Side-chain swaps in a nanobody against a Kroppenstedtia acetyltransferase

The target, an acetyltransferase (GNAT) domain-containing protein from Kroppenstedtia: MSFLHLTLTLNPVPPELNTRLQSARSLPGVRFFTLAEIPDDQACRQRLYPLVREGVLDDPGHGSGFESYADFCEKIYPRCYRDHAATQFLAASGEEWIGLCSLILNGDHTARAGLTVVKQPGRGQGIATELKRRSILACLNHGIRRVTTRVYETNHPMLTINRRLGFTEETG

The starting nanobody: QVQLVESGGGLVQPGRSLRLSCAASGYTVKDELLAWYRQAPGKQRELVASINIKGETDYADSVKGRFTISRDNGKNTVYLQMNSLKPEDTAVYYCNVMTNNYWGQGTQVTVSS

Predicted structure:
């Protein structure tokens, strides 16, 4: 099994993507926020860990080689999440965190789209679409012109989402 | 509670200028992608201008060179300077915080002889 390398060019923004960016979804009972709005404490890490772990199990292409909460807190959370807190997009229903879309901005007008995960039973309600919309708007807000990601070739739901946003396979 | 309040609209003759303001309260806009949209009667709402956190701007082709978006983070306000107004600019203008989808109530701009 192998990964597809996908790229989205934002200079210019693809026309179909512009329409989707204007179409914010109202999802009753669901709050959207970033990790930067959350204090950096044990409660935050305890809420984030299960969500990241579920996403890695769903798409191993974004795995980082951790299996325990302790490993996550020591090796992954600071570098991959807290250091990039303003672009870690989250969704919650009540007090439960049910969705995550990770984005890392580089200093050269590029960004890397990381893990996108929505917990069952929240899938199919447009939560992932809204998280992705917010991540692309953040790219535009920070002058990003190119976004890259890796998607496991059999992860058809994620391939469909990314292709609708205008991601294409890198060639050659 | 978040409020976006547009002002500065009105009735003007073709070729004249207007400056729209949008003051935000209950939400700090300094780190946000901000936009002005407009909607003419019977038409879909369209993006007119946007300004990002770095001050970079983008404009619809129909307004390039005539309209200027700007922001004043100290006043928590975004502006749209509209020069050389044409009858086709007639619309209700809305300010918007794009990510959170916060919208103002709109201000009417009418360009007519």
């Amino acid at each position: 099994m192998s990964f597809l390398h996908l790229t989205l060019t934002l200079n210019p923004v693809p026309p179909e993507l512009n329409t989707r960016l204007q179409s914010a979804r109202s999802l009753p009972g669901v709050r959207f926020f970033t990790l930067a709005e959350i204090p950096d404490d044990q409660a935050c890490r305890q809420r984030l860990y299960p969500l990241v772990r579920e996403g890695v199990l769903d798409d191993p292409g974004h795995g980082s080689g951790f299996e325990s909460y302790a490993d996550f807190c020591e090796k992954i959370y600071p570098r991959c999440y807290r250091d990039h807190a303003a672009t870690q997009f989250l969704a919650a229903s009540g007090e439960e965190w049910i969705g995550l879309c990770s984005l890392i901005l580089n200093g050269d007008h590029t960004a890397r789209a990381g893990l996108t995960v929505v917990k069952q039973p929240g899938r199919g309600q447009g939560i992932a679409t809204e998280l992705k919309r917010r991540s692309i708007l953040a790219c535009l807000n920070h002058g990003i012109r190119r976004v890259t990601t890796r998607v496991y070739e059999t992860n058809h739901p994620m391939l469909t989402i990314n292709r609708r946003l205008g991601f294409t396979e890198e060639t050659g | 509670q978040v409020q976006l309040v547009e002002s500065g609209g009105g009735l003007v003759q073709p070729g004249r200028s207007l400056r729209l303001s949008c003051a935000a309260s209950g939400y700090t806009v300094k780190d946000e992608l901000l936009a002005w949209y407009r909607q003419a009667p019977g038409k879909q709402r369209e993006l007119v201008a946007s300004i990002n956190i770095k001050g970079e701007t983008d404009y619809a082709d129909s307004v390039k060179g005539r309209f200027t978006i700007s922001r004043d983070n100290g006043k928590n306000t975004v502006y749209l300077q509209m020069n050389s107004l044409k009858p086709e600019d007639t619309a209700v203008y809305y300010c918007n915080v794009m990510t959170n989808n916060y919208w103002g109530q709109g201000t009417q701009v009418t360009v007519s002889s």

The site centered on a helical stretch of the target, from R133 to H142, with Q22 and A24 alongside. In the starting design, the backbones of binder D31 and L33 in CDR1 and I53 in CDR2 hydrogen-bonded to target N141, while N52 and K54 bonded to the backbones of target L140 and H142. In CDR3, M98 and T99 bonded through their backbones to target R133 and rested against L137 and R134, respectively. Binder N101 met target A24, and framework Y37 met target Q22.

All structures and outcomes here are model predictions, and none was tested experimentally. Numbering is sequential along each chain, not by an antibody scheme. Every swap was in the binder, and each step was compared with the working design, the best one up to then.

Per the model, the first step, K54L+T99E+N101D, probably impaired recognition of the target severely. It removed the lysine that bonded to target H142 and put acids at the positions facing R134 and A24. A glutamate near an arginine might seem attractive, but the variant could not be placed reliably, and the three effects could not be separated.

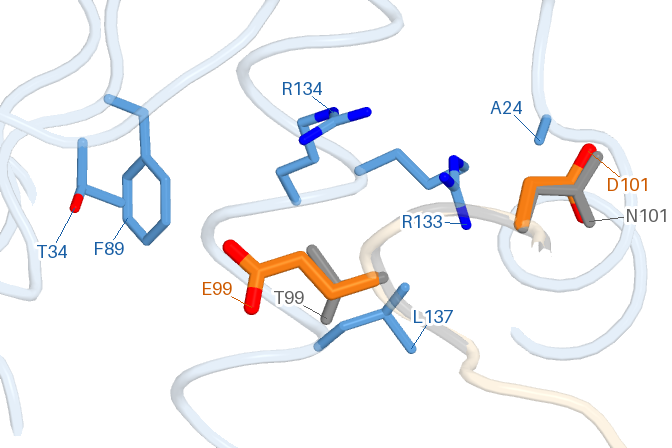
T99E and N101D overlaid on the earlier pose near target A24, R133, R134 and L137, with old side chains gray, new ones orange and target residues blue. In every panel, a dashed line is a polar contact in that particular model; the discussion ignores those that don't recur across predictions.

Predicted affinity for the L33P variant fell sharply. The leucine had lain against target N141 and hydrogen-bonded to it through the backbone, and with proline no dependable binding pose emerged. Proline lacks an amide hydrogen, restricts the backbone and has less reach than leucine, any of which could have disturbed that contact.

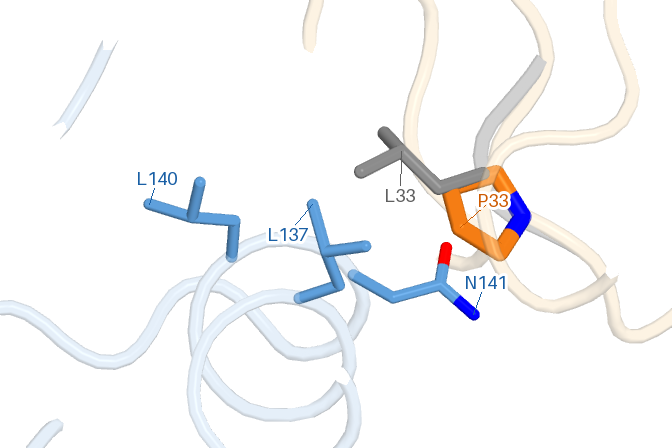
L33P overlaid on the earlier pose, with target L137, L140 and N141.

The modelled binding of L33I+K54F+T99S fell far short of the working design. The swaps moved a branch closer to the backbone beside target N141, set a ring beside H142 and removed a methyl group beside R134. Two of them were chemically mild, yet the complex became too uncertain to show which contact had suffered.

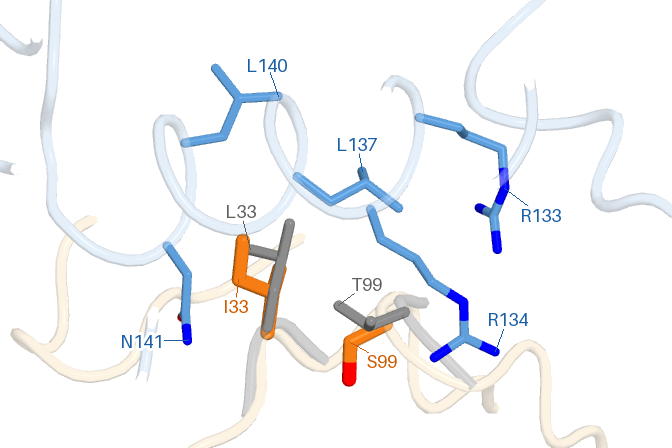
L33I and T99S overlaid on the earlier pose, with target R133, R134, L137, L140 and N141.

Relative to the working design, K54L alone made the predicted interaction stronger, and it was carried forward. The lysine's hydrogen bond to the backbone of target H142 disappeared, and the leucine only grazed N141, H142 and G143, so the contacts did not explain the gain. Shedding a flexible, positive side chain near an arginine-rich surface may have helped. The result also suggested that the first step's trouble came from its CDR3 swaps.

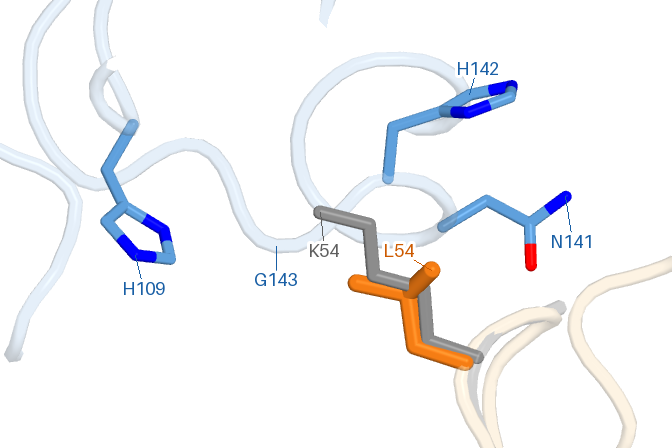
K54L with target H109, N141, H142 and G143.

D58N+T99I+N101D was evaluated next, and the computed effect on binding was favorable. Where threonine had touched target R134 and bonded through its backbone to R133, isoleucine spread across R134, L137 and A138. Binder L33 also gained contact with L137. Position 58 had no lasting target contact in either form, and D101 stayed against A24. A larger nonpolar side chain covering the helix face was a plausible explanation, though no variant isolated it. All three swaps joined the working design.

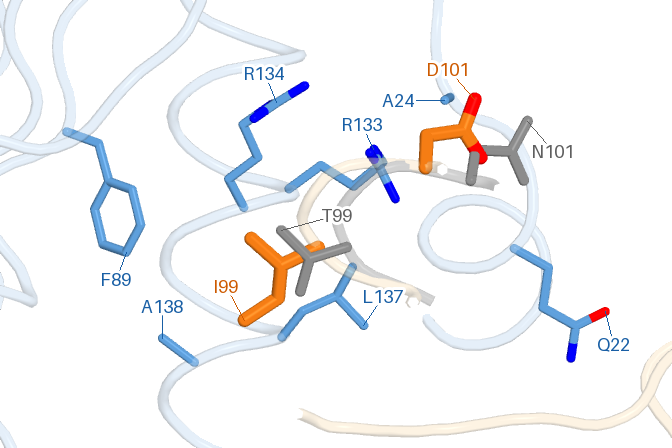
T99I and N101D with target Q22, A24, F89, R133, R134, L137 and A138.

Introduced into this binder, V29I+D31Y was a predicted improvement for binding, and both swaps were kept. Position 29 made no sustained contact before or after, and Y31 retained the backbone hydrogen bond that D31 had made to target N141. The contacts offered no explanation, although an effect on the shape of CDR1 was possible. In this working design, binder L54 rested on target H142, E56 formed a salt bridge with R145, N100 hydrogen-bonded to R134, and the I99 backbone bonded to R133.

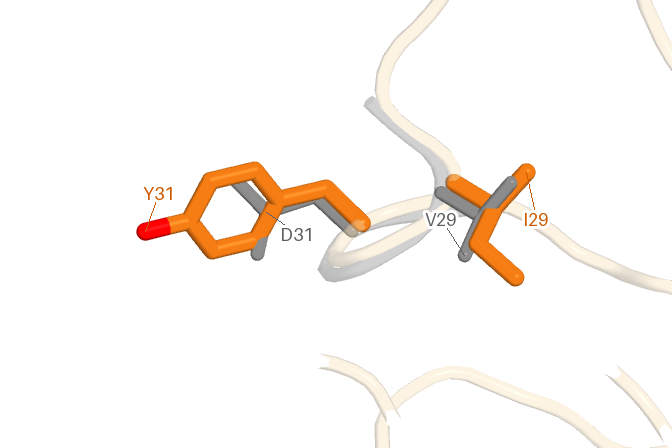
V29I and D31Y, with no target residue close enough to be drawn.

According to the model, M98A+I99L+N100S probably did great harm to recognition. Alanine removed most of the side chain that had covered target L137, leucine reshaped the contact with R134, L137 and A138, and serine shortened the hydrogen-bonding partner of R134. No credible pose remained. Much of CDR3's hold on the helix had changed at once, so no single swap could be blamed.

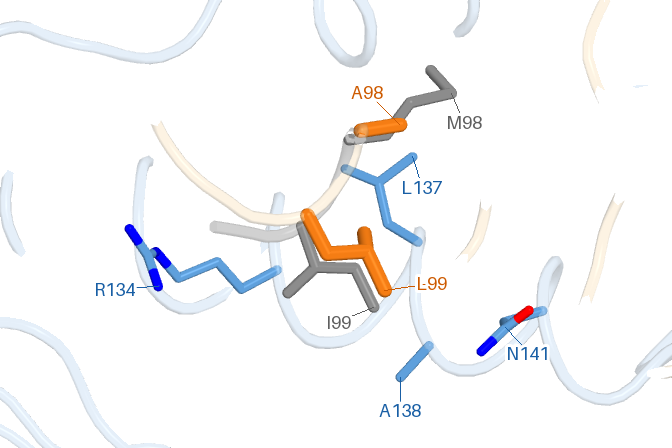
M98A and I99L overlaid on the earlier pose, with target R134, L137, A138 and N141.

Predicted affinity dropped steeply for Y31F+L33S+E56H, and the model could not settle on a complex. Y31F removed only a hydroxyl from a residue that bound through its backbone. The likelier costs were serine, too small and polar to replace leucine against target L137 and N141, and histidine, which lacked the negative charge that had paired with R145.

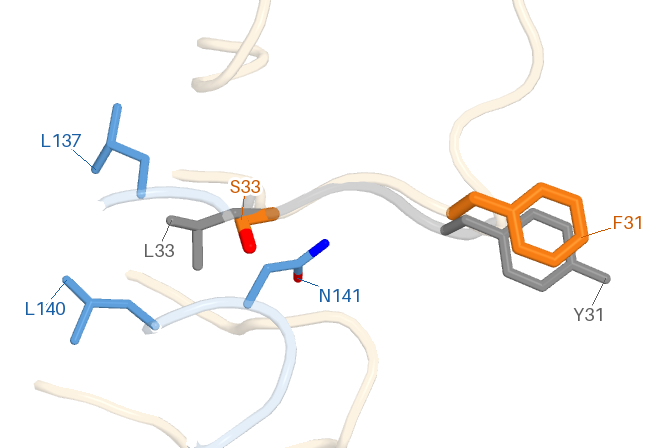
Y31F and L33S overlaid on the earlier pose, with target L137, L140 and N141.

In the prediction, Y31H+N52Y+L54S underperformed the working design by a wide margin. Binder N52 had sat against target N141 and bonded to the backbone of L140, a close fit that a bulky tyrosine might not reproduce. The other swaps shrank the side chain touching H142 and changed the ring at position 31. With the variant's placement uncertain, their shares of the loss were unknown.

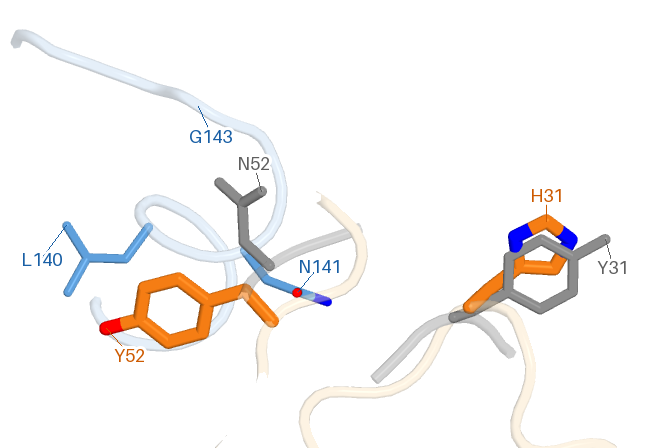
Y31H and N52Y with target L140, N141 and G143.

N100Y made the modelled interaction much weaker than that of the working design. The tyrosine lay against target T34 and gave up the asparagine's hydrogen bond to R134, while neighboring binder I99 lost its backbone bond to R133. As a single swap, this was good evidence that the position suited a compact polar residue. The ring's new contact apparently did not make up for loosening CDR3 from the two arginines.

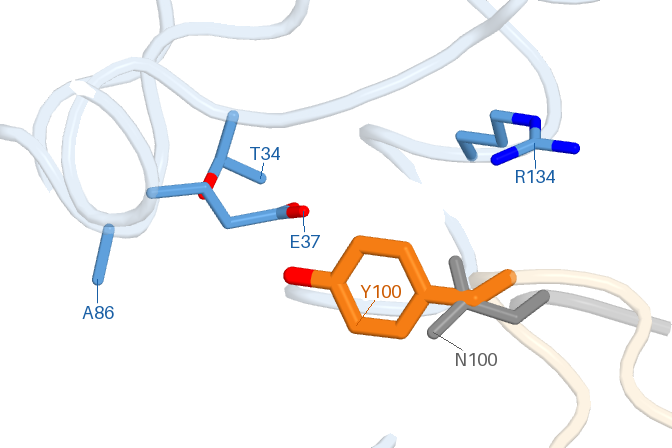
N100Y with target T34, E37, A86 and R134.

For E32N+E56D+I99V, the computed verdict on binding was unfavorable, though not drastically so. Position 32 still only brushed target N141, but the shorter acid at 56 lost the salt bridge to R145. V99 kept L137 and A138, picked up F89, and made its backbone bond to R134 instead of R133. Binder Y37 gained a hydrogen bond to the backbone of target Q22, while the L54 contact with H142 and the N100 bond to R134 were lost. The shorter side chains seemed to allow a shifted, somewhat poorer fit.

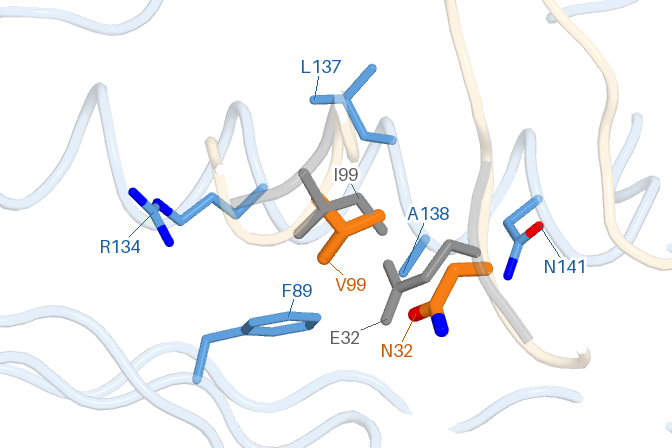
E32N and I99V with target F89, R134, L137, A138 and N141.

E32Q+N52S+E56F was a major predicted setback for binding. Q32 remained at the fringe of target N141. S52 still touched N141 but no longer bonded to the backbone of L140, and F56 traded the R145 salt bridge for contact with G143. Binder N100 also lost its bond to target R134. Together these changes suggested that nonpolar contact was a poor substitute for the specific polar pairings at this end of the helix.

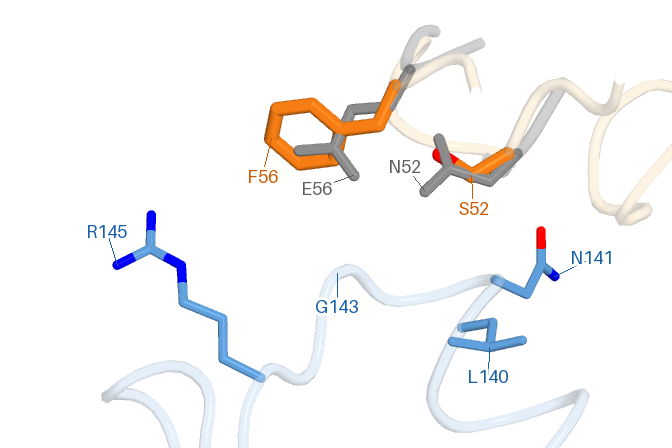
N52S and E56F with target L140, N141, G143 and R145.

The model indicated that I53E probably damaged recognition badly. The isoleucine had nestled against target N141 and H142 while its backbone hydrogen-bonded to N141, including a link between the two main chains. Glutamate has the same backbone groups, yet no convincing pose was found. A charge in this close contact would probably be costly to strip of water, and could have dislodged those bonds.

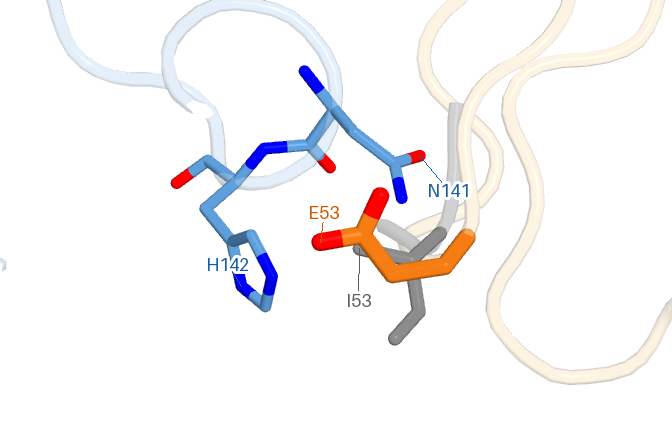
I53E overlaid on the earlier pose, with target N141 and H142.

Predicted affinity for the E32Y variant went down a long way. Both glutamate and tyrosine only skimmed target N141, so the direct contact explained little. Elsewhere, binder L54 lost its contact with target H142, and I99 lost its backbone bond to R133. The ring may have altered how the loops sat on the helix, which would make even this marginal position sensitive.

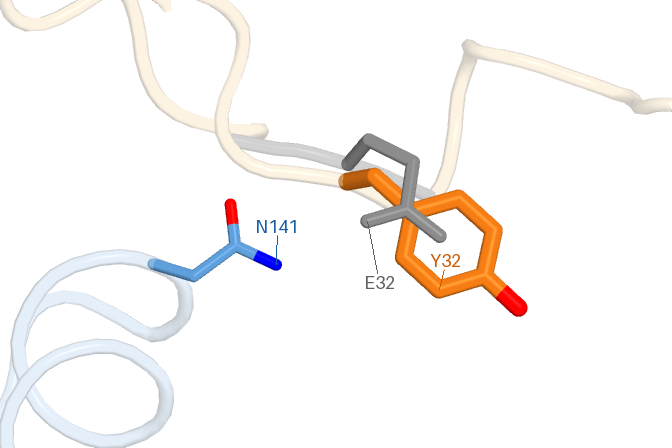
E32Y with target N141.

The L33H+I53Y variant's computed binding trailed the working design by a large margin. Both aliphatic side chains beside target N141 became rings with polar groups, one facing L137 and the other H142. The model gave no trustworthy arrangement for the complex. Crowding around N141 was a reasonable guess, but either swap could have been responsible.

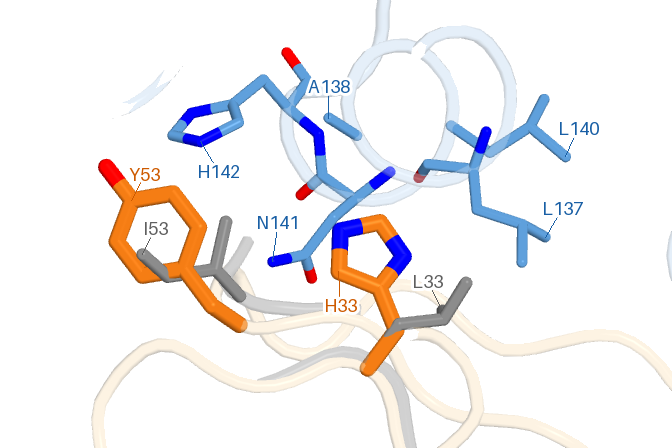
L33H and I53Y overlaid on the earlier pose, with target L137, A138, L140, N141 and H142.

Compared with the working design, L33D+E56H+I99S made the expected interaction far weaker and left the binder without a well-defined position. Two side chains that had covered target L137 became short and polar, and the acid that had paired with R145 was removed. The nonpolar patch and the salt bridge probably both suffered.

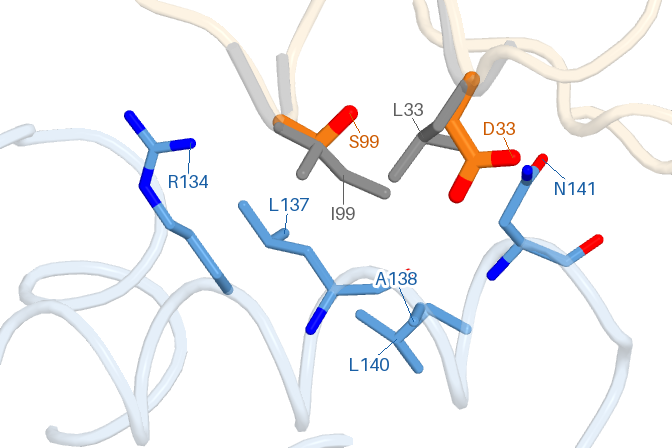
L33D and I99S overlaid on the earlier pose, with target R134, L137, A138, L140 and N141.

The predicted effect of I53V on binding was about neutral. Valine preserved the backbone hydrogen bonds to target N141 and the side-chain contacts with N141 and H142. Set beside I53E, this suggested that a compact, branched, nonpolar residue mattered more than isoleucine's extra carbon. With no clear gain, the working design kept I53.

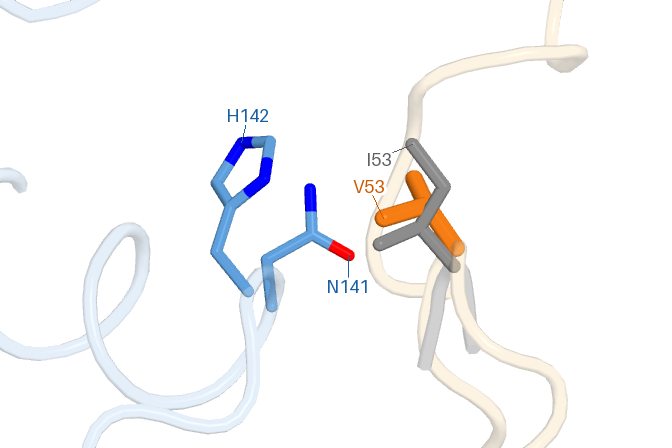
I53V with target N141 and H142.

Introduced together, E32D+L33R+I99L were a severe setback for modelled binding. The swaps shortened the acid at the edge of target N141, put a long, positive side chain where leucine had met L137 and N141, and changed the branching at position 99. No reliable pose resulted. Arginine seemed the poorest chemical match, close to the target's own R133 and R134, but the swaps were not tested separately.

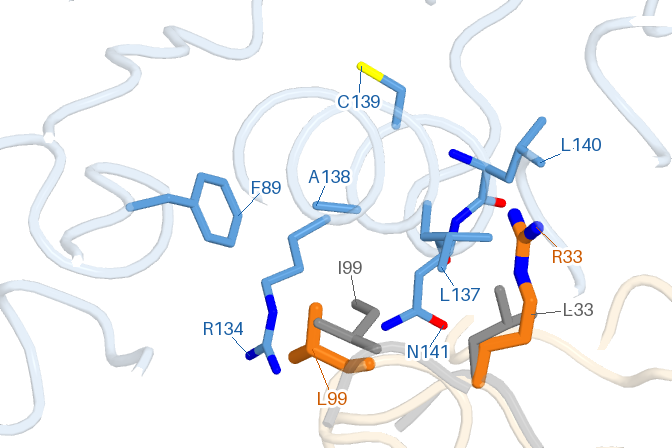
L33R and I99L overlaid on the earlier pose, with target F89, R134, L137, A138, C139, L140 and N141.

The best design overall was therefore V29I+D31Y+K54L+D58N+T99I+N101D. Its predicted binding was far better than that of the starting nanobody, and its interface was modelled with confidence.

The final sequence: QVQLVESGGGLVQPGRSLRLSCAASGYTIKYELLAWYRQAPGKQRELVASINILGETNYADSVKGRFTISRDNGKNTVYLQMNSLKPEDTAVYYCNVMINDYWGQGTQVTVSS

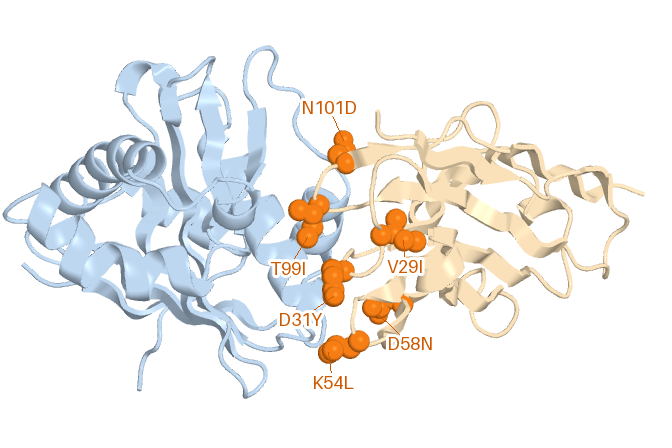
The whole final complex, with the target pale blue, the binder pale orange and the side chains that differ from the start as orange spheres.

The predictions favored a binder that surrounded target N141 with backbone hydrogen bonds from positions 31, 33 and 53 and covered the adjoining helix with nonpolar side chains. That meant leucine at 33 and methionine at 98 against L137, isoleucine at 99 across R134, L137 and A138, and isoleucine or valine at 53 against N141 and H142. Leucine was preferred to lysine at 54. Around this core, the favored polar partners were binder N52 for the backbone of target L140, E56 for R145 and N100 for R134. At the edge, binder Y37 and L47 met target Q22, and D101 met A24.

The clearest things to avoid, each predicted from a single swap, were proline at 33, glutamate at 53 and tyrosine at 32 or 100. Every variant that replaced L33, N52 or E56 also fared worse, as did those with glutamate, serine, leucine or valine at 99, although nearly all of these carried other swaps. On balance, the model favored closely fitting aliphatic side chains over the helix, with polar residues of the right length around them.